Student: The target is a YdhG-like domain-containing protein, with the sequence MQAYIAAMPDWKSGVGRRLDALIERTVPGVRKAVKWNSPLYGGEGEGWFLGIHCFKRYVKLAFFRGTSLDPMPPGESRSNDTRYFHIHEGDDLDERQLADWVRQASQLPGERM

The starting nanobody, numbered sequentially along its chain, is QVQLVESGGGLVQAGGSLRLSCAASGRTDSIEVMGWFRQAPGKEREFVAAILLDDGSTYYADSVKGRFTISRDNAKNTVYLQMNSLKPEDTAVYYCAANDDHLGFWIVGGQNYWGQGTQVTVSS

In silico complex, binder last:
């Protein structure tokens, strides 16, 4: 995880460090993995509740049970319960909202991958 | 909506090679990942290979690493699976799969689109 975050390009490494720290303090003992070029976070058990993927112009957060979050993250998926949140360079991160989504997502059944 | 059509399956001797193709048509501009799964008789469907369409990163099941190569042709919205050094254990129906979300592709049952499958038979 930490080696991957440090290797994230440009401004995204800084966002990755902030997100990782936020997730870890919100969900003590959170499981972490890097799979398919993406950080993954899971609660207890084998499932995952959050994924992160770096695109050229933004970092995408995927909440795999996003339709069960309140408020629902704004980025829609076509055909499943996943909802997205996009972070662009220079965005002012609402860490209170992000932490609340992480907390809620961590309490839901994870997605097997 | 997206349609996936596989081709290139067939019968081959052990140690031989085959090249599978998967052509995507329809609203393909939103697809983030394409790949291959396979299912042998009496077994569960298993992951074979995938390619991310944003950066070209590739992923392989351990059982096929070094023997199979996934590639893409962006101009034709087509991915290929070059299968070398084939073994009888590679005998299966091979399915092309795609997803409009990279991470959703890896969720069990989360793939948006499937092809109809192409049979690969490797004789001893």
């Amino acid at each position: 995880m930490q080696a991957y975050i440090a290797a994230m390009p440009d401004w995204k490494s800084g966002v990755g460090r902030r997100l990782d720290a936020l997730i870890e303090r919100t969900v003590p003992g959170v499981r972490k993995a890097v799979k398919w070029n993406s950080p993954l976070y899971g609660g207890e058990g084998e499932g995952w509740f959050l994924g992160i993927h770096c695109f050229k112009r933004y970092v995408k957060l995927a909440f795999f049970r996003g339709t069960s979050l309140d408020p629902m993250p704004p980025g829609e998926s076509r055909s499943n319960d996943t909802r997205y949140f996009h972070i662009h360079e220079g965005d002012d991160l609402d860490e209170r909202q992000l932490a609340d989504w992480v907390r809620q997502a961590s309490q839901l059944p994870g997605e097997r991958m | 909506q997206v349609q996936l059509v596989e081709s290139g399956g067939g019968l081959v001797q052990a140690g031989g090679s085959l090249r599978l193709s998967c052509a995507a048509s329809g609203r393909t501009d939103s697809i983030e990942v394409m790949g291959w799964f396979r299912q042998a008789p009496g077994k569960e469907r298993e992951f074979v290979a995938a390619i991310l369409l944003d950066d070209g990163s590739t992923y392989y099941a351990d059982s096929v690493k070094g023997r199979f190569t996934i590639s893409r042709d962006n101009a034709k919205n087509t991915v290929y699976l070059q299968m070398n050094s084939l073994k009888p254990e590679d005998t299966a129906v091979y399915y092309c799969a795609a997803n409009d979300d990279h991470l959703g592709f890896w969720i069990v049952g989360g793939q948006n689109y499937w092809g109809q499958g192409t049979q690969v038979t490797v004789s001893s």

All structures and binding outcomes here are predicted, not measured. If you tried D101W in the binder, what would you anticipate?

Tutor: Essentially no change in predicted binding. In CDR3, D101 hydrogen-bonds to target Y84. Tryptophan trades that bond for wider contact with target A62, F64, T82 and Y84, while binder W106 loses target M113. Gains and losses seem to cancel, and the starting design remains the baseline.

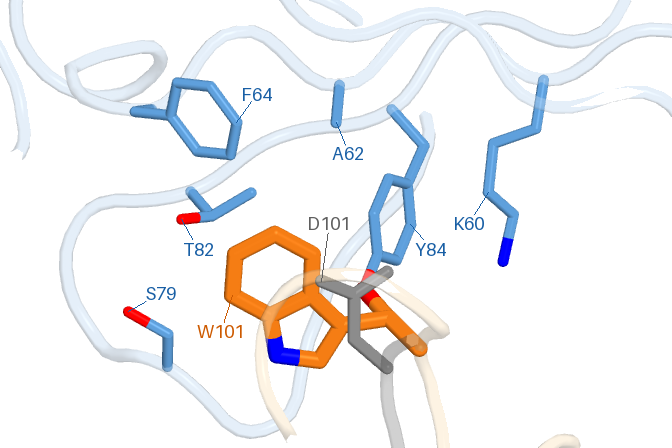
D101W near target K60, F64 and Y84, with the old side chain gray, the new one orange and target residues blue. The close-ups each come from a single predicted structure, whose polar contacts are dashed; the text goes by what most predictions agree on, which may be fewer bonds.

Student: Should the candidate with H102R and V108L bind worse than the baseline?

Tutor: Yes, it is predicted to. In CDR3, H102 hydrogen-bonds to target S38 and rests against H53, while V108 only grazes target R112. The candidate cannot be placed reliably on the target, so neither replacement can be singled out.

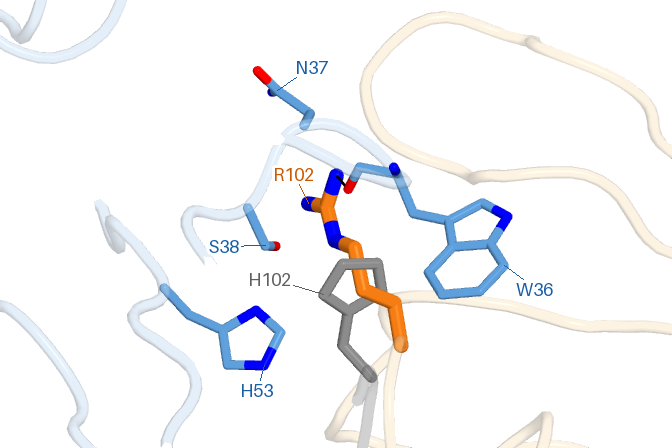
H102R beside target W36, N37, S38 and H53.

Student: How does D101M with H102L fare?

Tutor: It fares worse in the prediction. These hydrophobic side chains cannot make the original hydrogen bonds to target Y84 and S38. That may matter, but the modelled arrangement is too uncertain to tell.

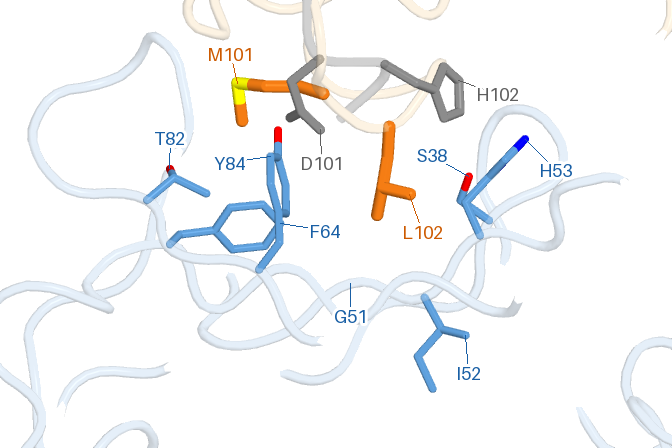
H102L and D101M near target S38, H53, F64 and Y84.

Student: Would you expect L103S with Y113F to destabilise the complex?

Tutor: Yes, it is predicted to be less stable. In CDR3, L103 nestles against target S38, G51 and F64, whereas Y113 hardly reaches target R78. Losing leucine's hydrophobic bulk is a plausible cause, though no dependable pose confirms it.

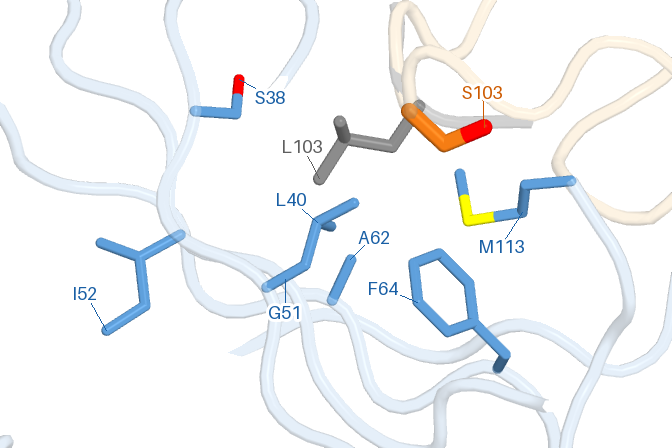
L103S, laid onto the earlier design's pose, among target S38, G51 and F64.

Student: Should I expect D55L with H102N to boost binding?

Tutor: No, expect a decline. Leucine cannot keep the side-chain hydrogen bond from D55, in CDR2, to target N37, and asparagine removes the ring lying against target H53. Where the new residues settle is unclear.

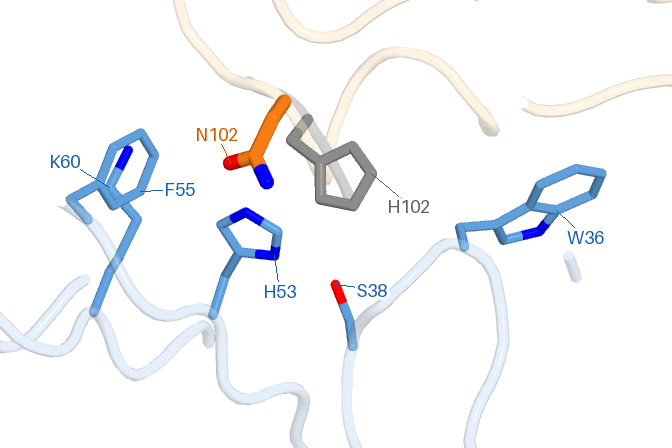
H102N near target W36, S38 and H53.

Student: Does H102W with G109N undermine what the baseline does well?

Tutor: No, it builds on it, with a large predicted gain. W102 keeps the contacts with target S38 and H53, and also leans on target W36 and hydrogen-bonds to its backbone. Binder L52 now meets target H53, and binder V108 meets M113. Position 109 makes no lasting contact before or after, so the larger ring is the likelier cause, though it is not isolated. Both replacements enter the baseline.

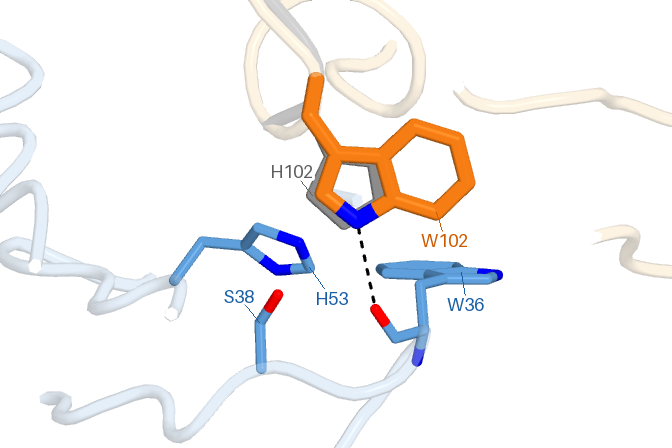
H102W with target W36, S38 and H53.

Student: What would you anticipate from Y113D?

Tutor: About the same predicted binding. This CDR3 position exchanges a hydrogen bond with target R78 for a salt bridge. The cost of stripping water from the charges may offset their attraction, and the baseline stays.

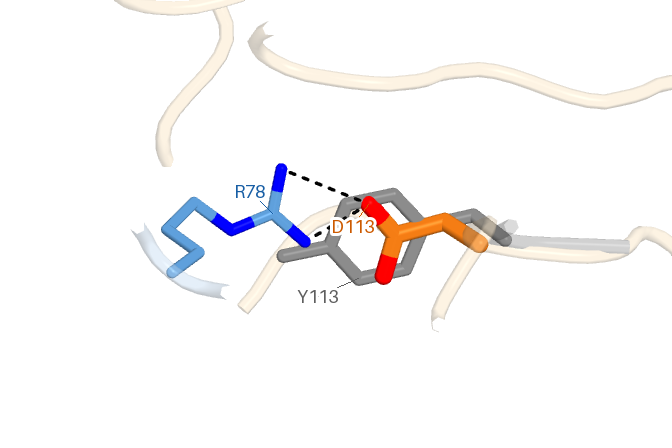
Y113D beside target R78.

Student: Should the candidate with D54S and D101T bind worse?

Tutor: No, it is modelled as about equal. In CDR2, S54 loses a hydrogen bond to the target K56 backbone and most of its contact with F55. T101 keeps the bond to target Y84 but gives up a salt bridge to K60. These losses appear tolerable here, though neither replacement is kept.

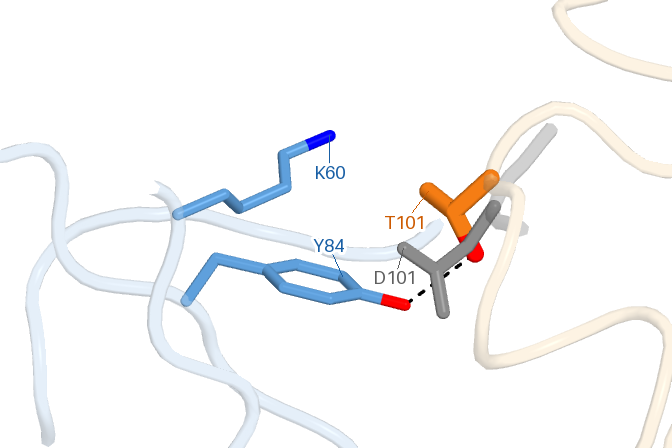
D101T with target K60 and Y84.

Student: How does I107L fare against the baseline?

Tutor: It fares better in the prediction and becomes the baseline. This CDR3 residue still touches target F64 and M113 but leaves E111, and framework F47 gains contact with target W36. Leucine's branching may fit this hydrophobic patch more comfortably.

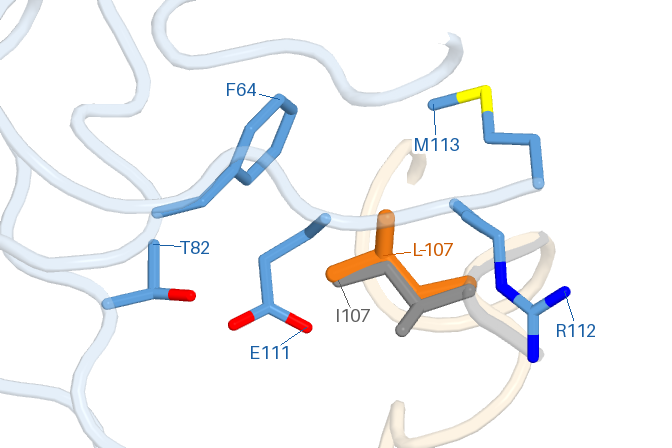
I107L near target F64, E111 and M113.

Student: Would L52G with D55T destabilise the complex?

Tutor: No, computed stability stays about the same. In CDR2, glycine gives up target H53, and position 55 shifts from target K56 to F55. A salt bridge from binder D100 to target R78 appears and may compensate. The baseline is unchanged.

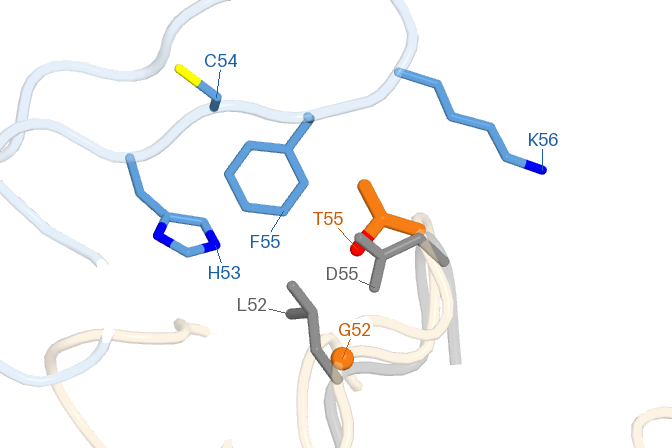
D55T and L52G beside target H53, F55 and K56.

Student: Should I expect a boost from W106F with N112Y?

Tutor: No, expect no real change. The smaller ring at CDR3 position 106 holds on to target W36 but loses M113, and position 112 has no persistent contact either way. Phenylalanine seems sufficient beside target W36, but this candidate is not carried forward.

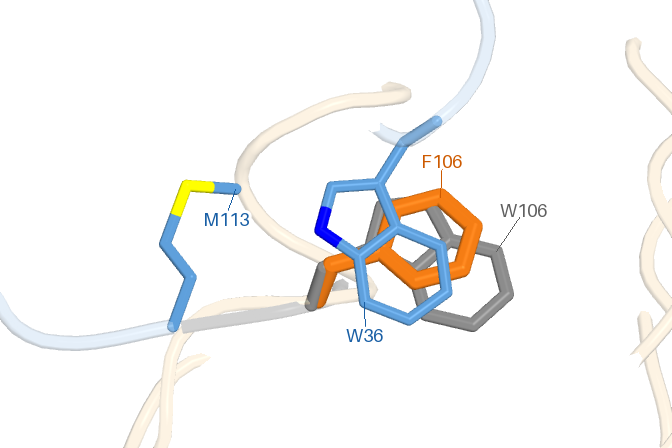
W106F with target W36 and M113.

Student: Does L52V with V108Y undermine the baseline?

Tutor: Yes, predicted binding falls sharply. The shorter V52 no longer reaches target H53. Y108 retains the backbone hydrogen bond to target R112 but loses M113. Since the candidate with glycine at 52 holds level, suspicion leans toward the bulky tyrosine, without proof.

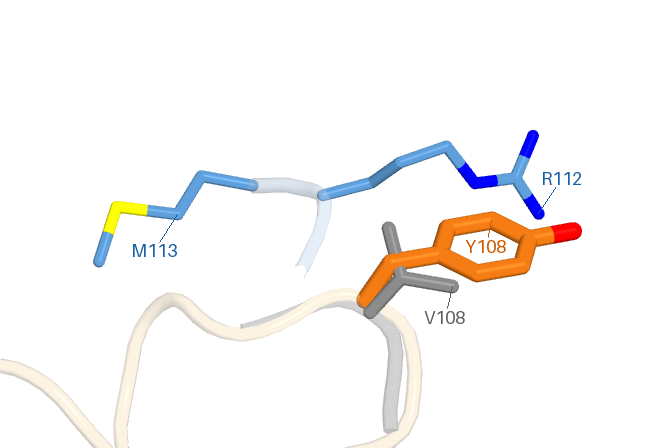
V108Y beside target R112 and M113.

Student: What outcome would you anticipate for L103Y?

Tutor: A large predicted decline. L103 fits among target S38, L40, G51, F64 and M113. Tyrosine gains hydrogen bonds to the target backbone at I52 and H53 but leaves S38 and L40, and binder W102 loses its bond to target W36. The ring probably overfills the site and disturbs its neighbours.

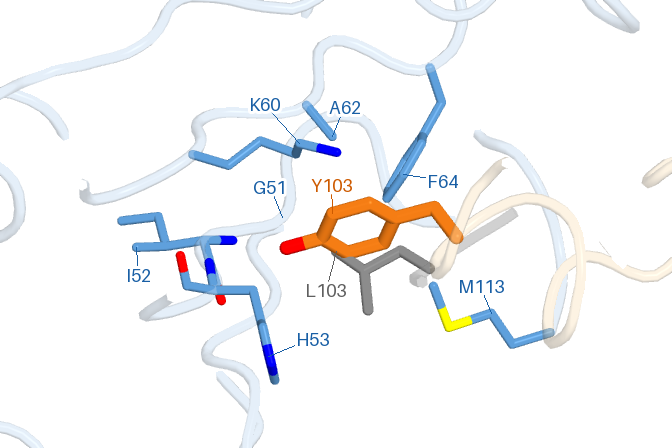
L103Y among target G51, I52, H53 and F64.

Student: Should the D55Y candidate bind worse than the baseline?

Tutor: Yes, it is expected to. Tyrosine keeps contact with target K56, adds F55 and hydrogen-bonds to K12, but binder Y59 loses target W36. That loss may outweigh the additions.

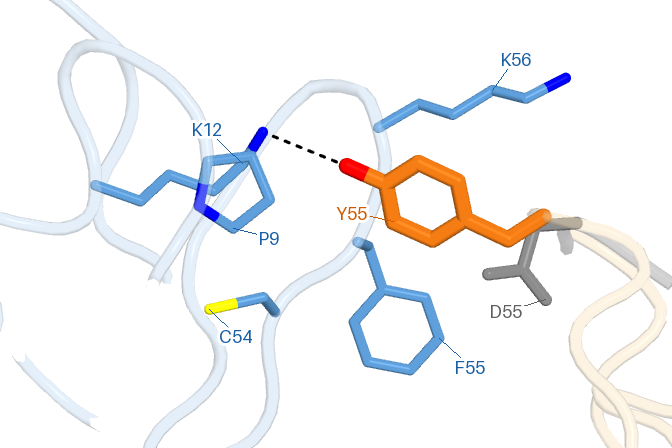
D55Y near target K12, F55 and K56.

Student: How does D54E fare?

Tutor: About equally, by prediction. The longer acid still touches target F55 and hydrogen-bonds to the K56 backbone, though its other contacts with K56 lapse. Extra reach seems to offer nothing, so the baseline keeps D54.

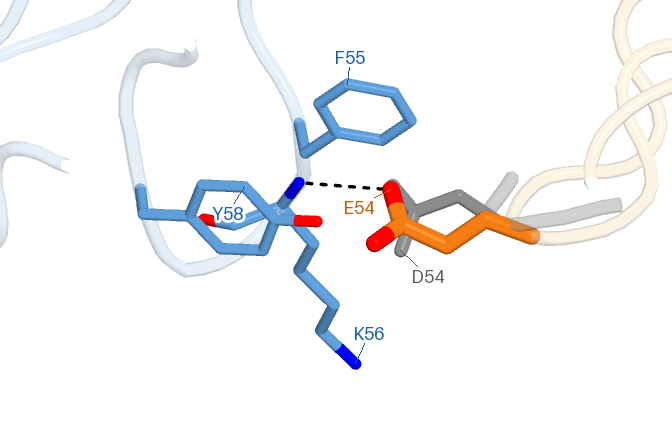
D54E beside target F55, K56 and Y58.

Student: Would you expect W102F with W106F to destabilise the complex?

Tutor: No, it is predicted to be stabilised, and both join the baseline. F102 loses tryptophan's hydrogen bonds but stays against target W36 and H53, while F106 touches target W36 and M113. Binder N99 gains a hydrogen bond to target S79, and binder D100 bonds to S77 and the R78 backbone. Smaller rings may let CDR3 settle better, although neither replacement can take the credit alone.

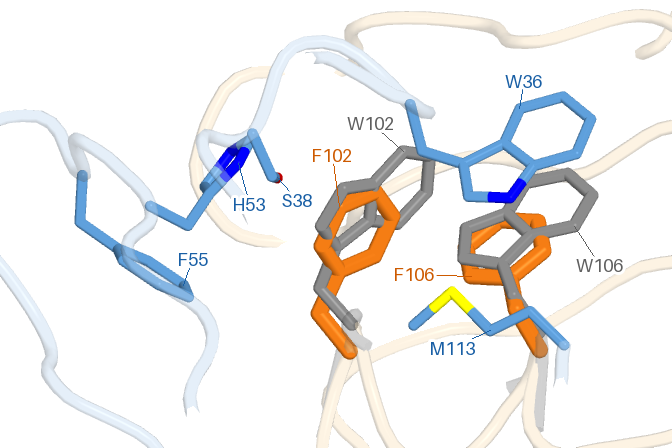
W102F and W106F with target W36, H53 and M113.

Student: Should I expect D101L to boost binding?

Tutor: No, expect a steep decline. Leucine touches target Y84 but forfeits the salt bridge to K60, and binder N99 loses its bond to target S79. The salt bridge cannot be the whole story, since earlier baselines tolerate tryptophan and threonine. Perhaps this site needs some polar group, or the present loop is less forgiving.

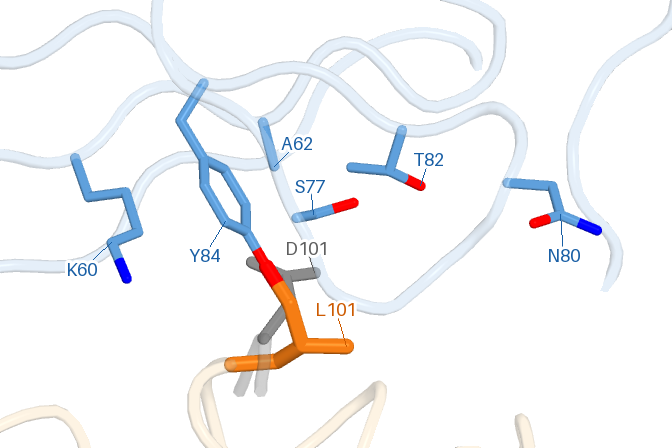
D101L near target K60, T82 and Y84.

Student: Does D29F with F106W undermine the baseline?

Tutor: Yes, severely in the prediction. In CDR1, position 29 goes from no regular contact to brushing target R78. W106 touches the same target residues as F106, yet binder D100 loses its hydrogen bonds to target S77 and R78. The larger ring may shift CDR3, but the two effects cannot be separated.

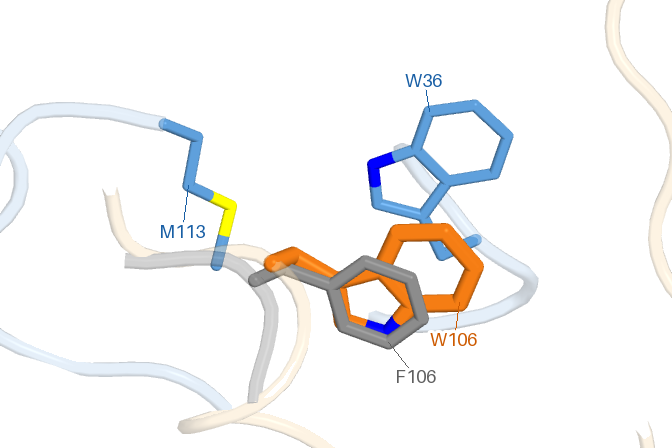
F106W beside target W36 and M113.

Student: If you tried L107G, what would you anticipate?

Tutor: A large drop in predicted binding. Glycine loses target F64 and only skims E111, R112 and M113. New hydrogen bonds from binder N109 to target E111 apparently cannot make up for an uncovered hydrophobic patch and a more flexible loop.

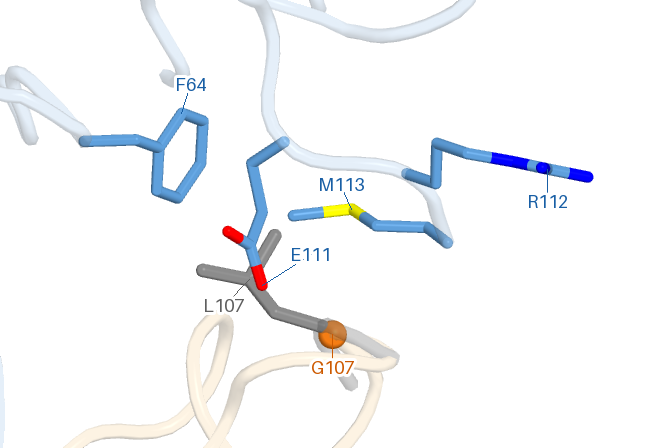
L107G near target F64, E111, R112 and M113.

Student: Which design comes out best overall?

Tutor: The one carrying H102F, W106F, I107L and G109N, which is predicted to bind far better than the start, with a confidently modelled interface. Its sequence is QVQLVESGGGLVQAGGSLRLSCAASGRTDSIEVMGWFRQAPGKEREFVAAILLDDGSTYYADSVKGRFTISRDNAKNTVYLQMNSLKPEDTAVYYCAANDDFLGFFLVNGQNYWGQGTQVTVSS

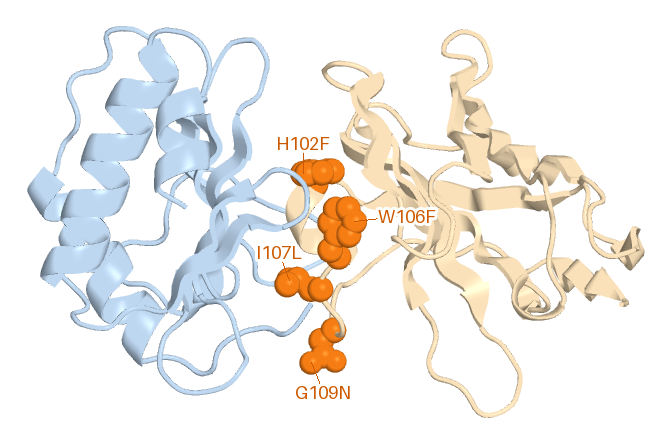
The final complex, with the target pale blue, the binder pale orange and side chains that differ from the start as orange spheres.

Student: What does this target want from a binder?

Tutor: The predictions favor a hydrophobic CDR3 with closely fitted side chains. They prefer aromatic rings at 102 and 106, best as a pair of phenylalanines, against target W36, H53 and M113. Leucine suits 103 and 107, over target F64 and M113, and valine suits 108, whose backbone pairs with target R112.

Around that core, they favor polar partners: binder E32 and D101 for target K60, and binder N99 and D100 for the target loop from S77 to S79. CDR2 lies along target H53, F55 and K56 and tolerates some small or similar replacements.

They argue against serine or tyrosine at 103, glycine at 107, leucine at 101 and tyrosine at 55. Less certainly, because other replacements accompany them or come into play, tyrosine at 108 and nonaromatic residues at 102 also look unfavorable, and the same caution applies to serine at 103. Added hydrogen bonds bring no predicted benefit when the fit of the core suffers.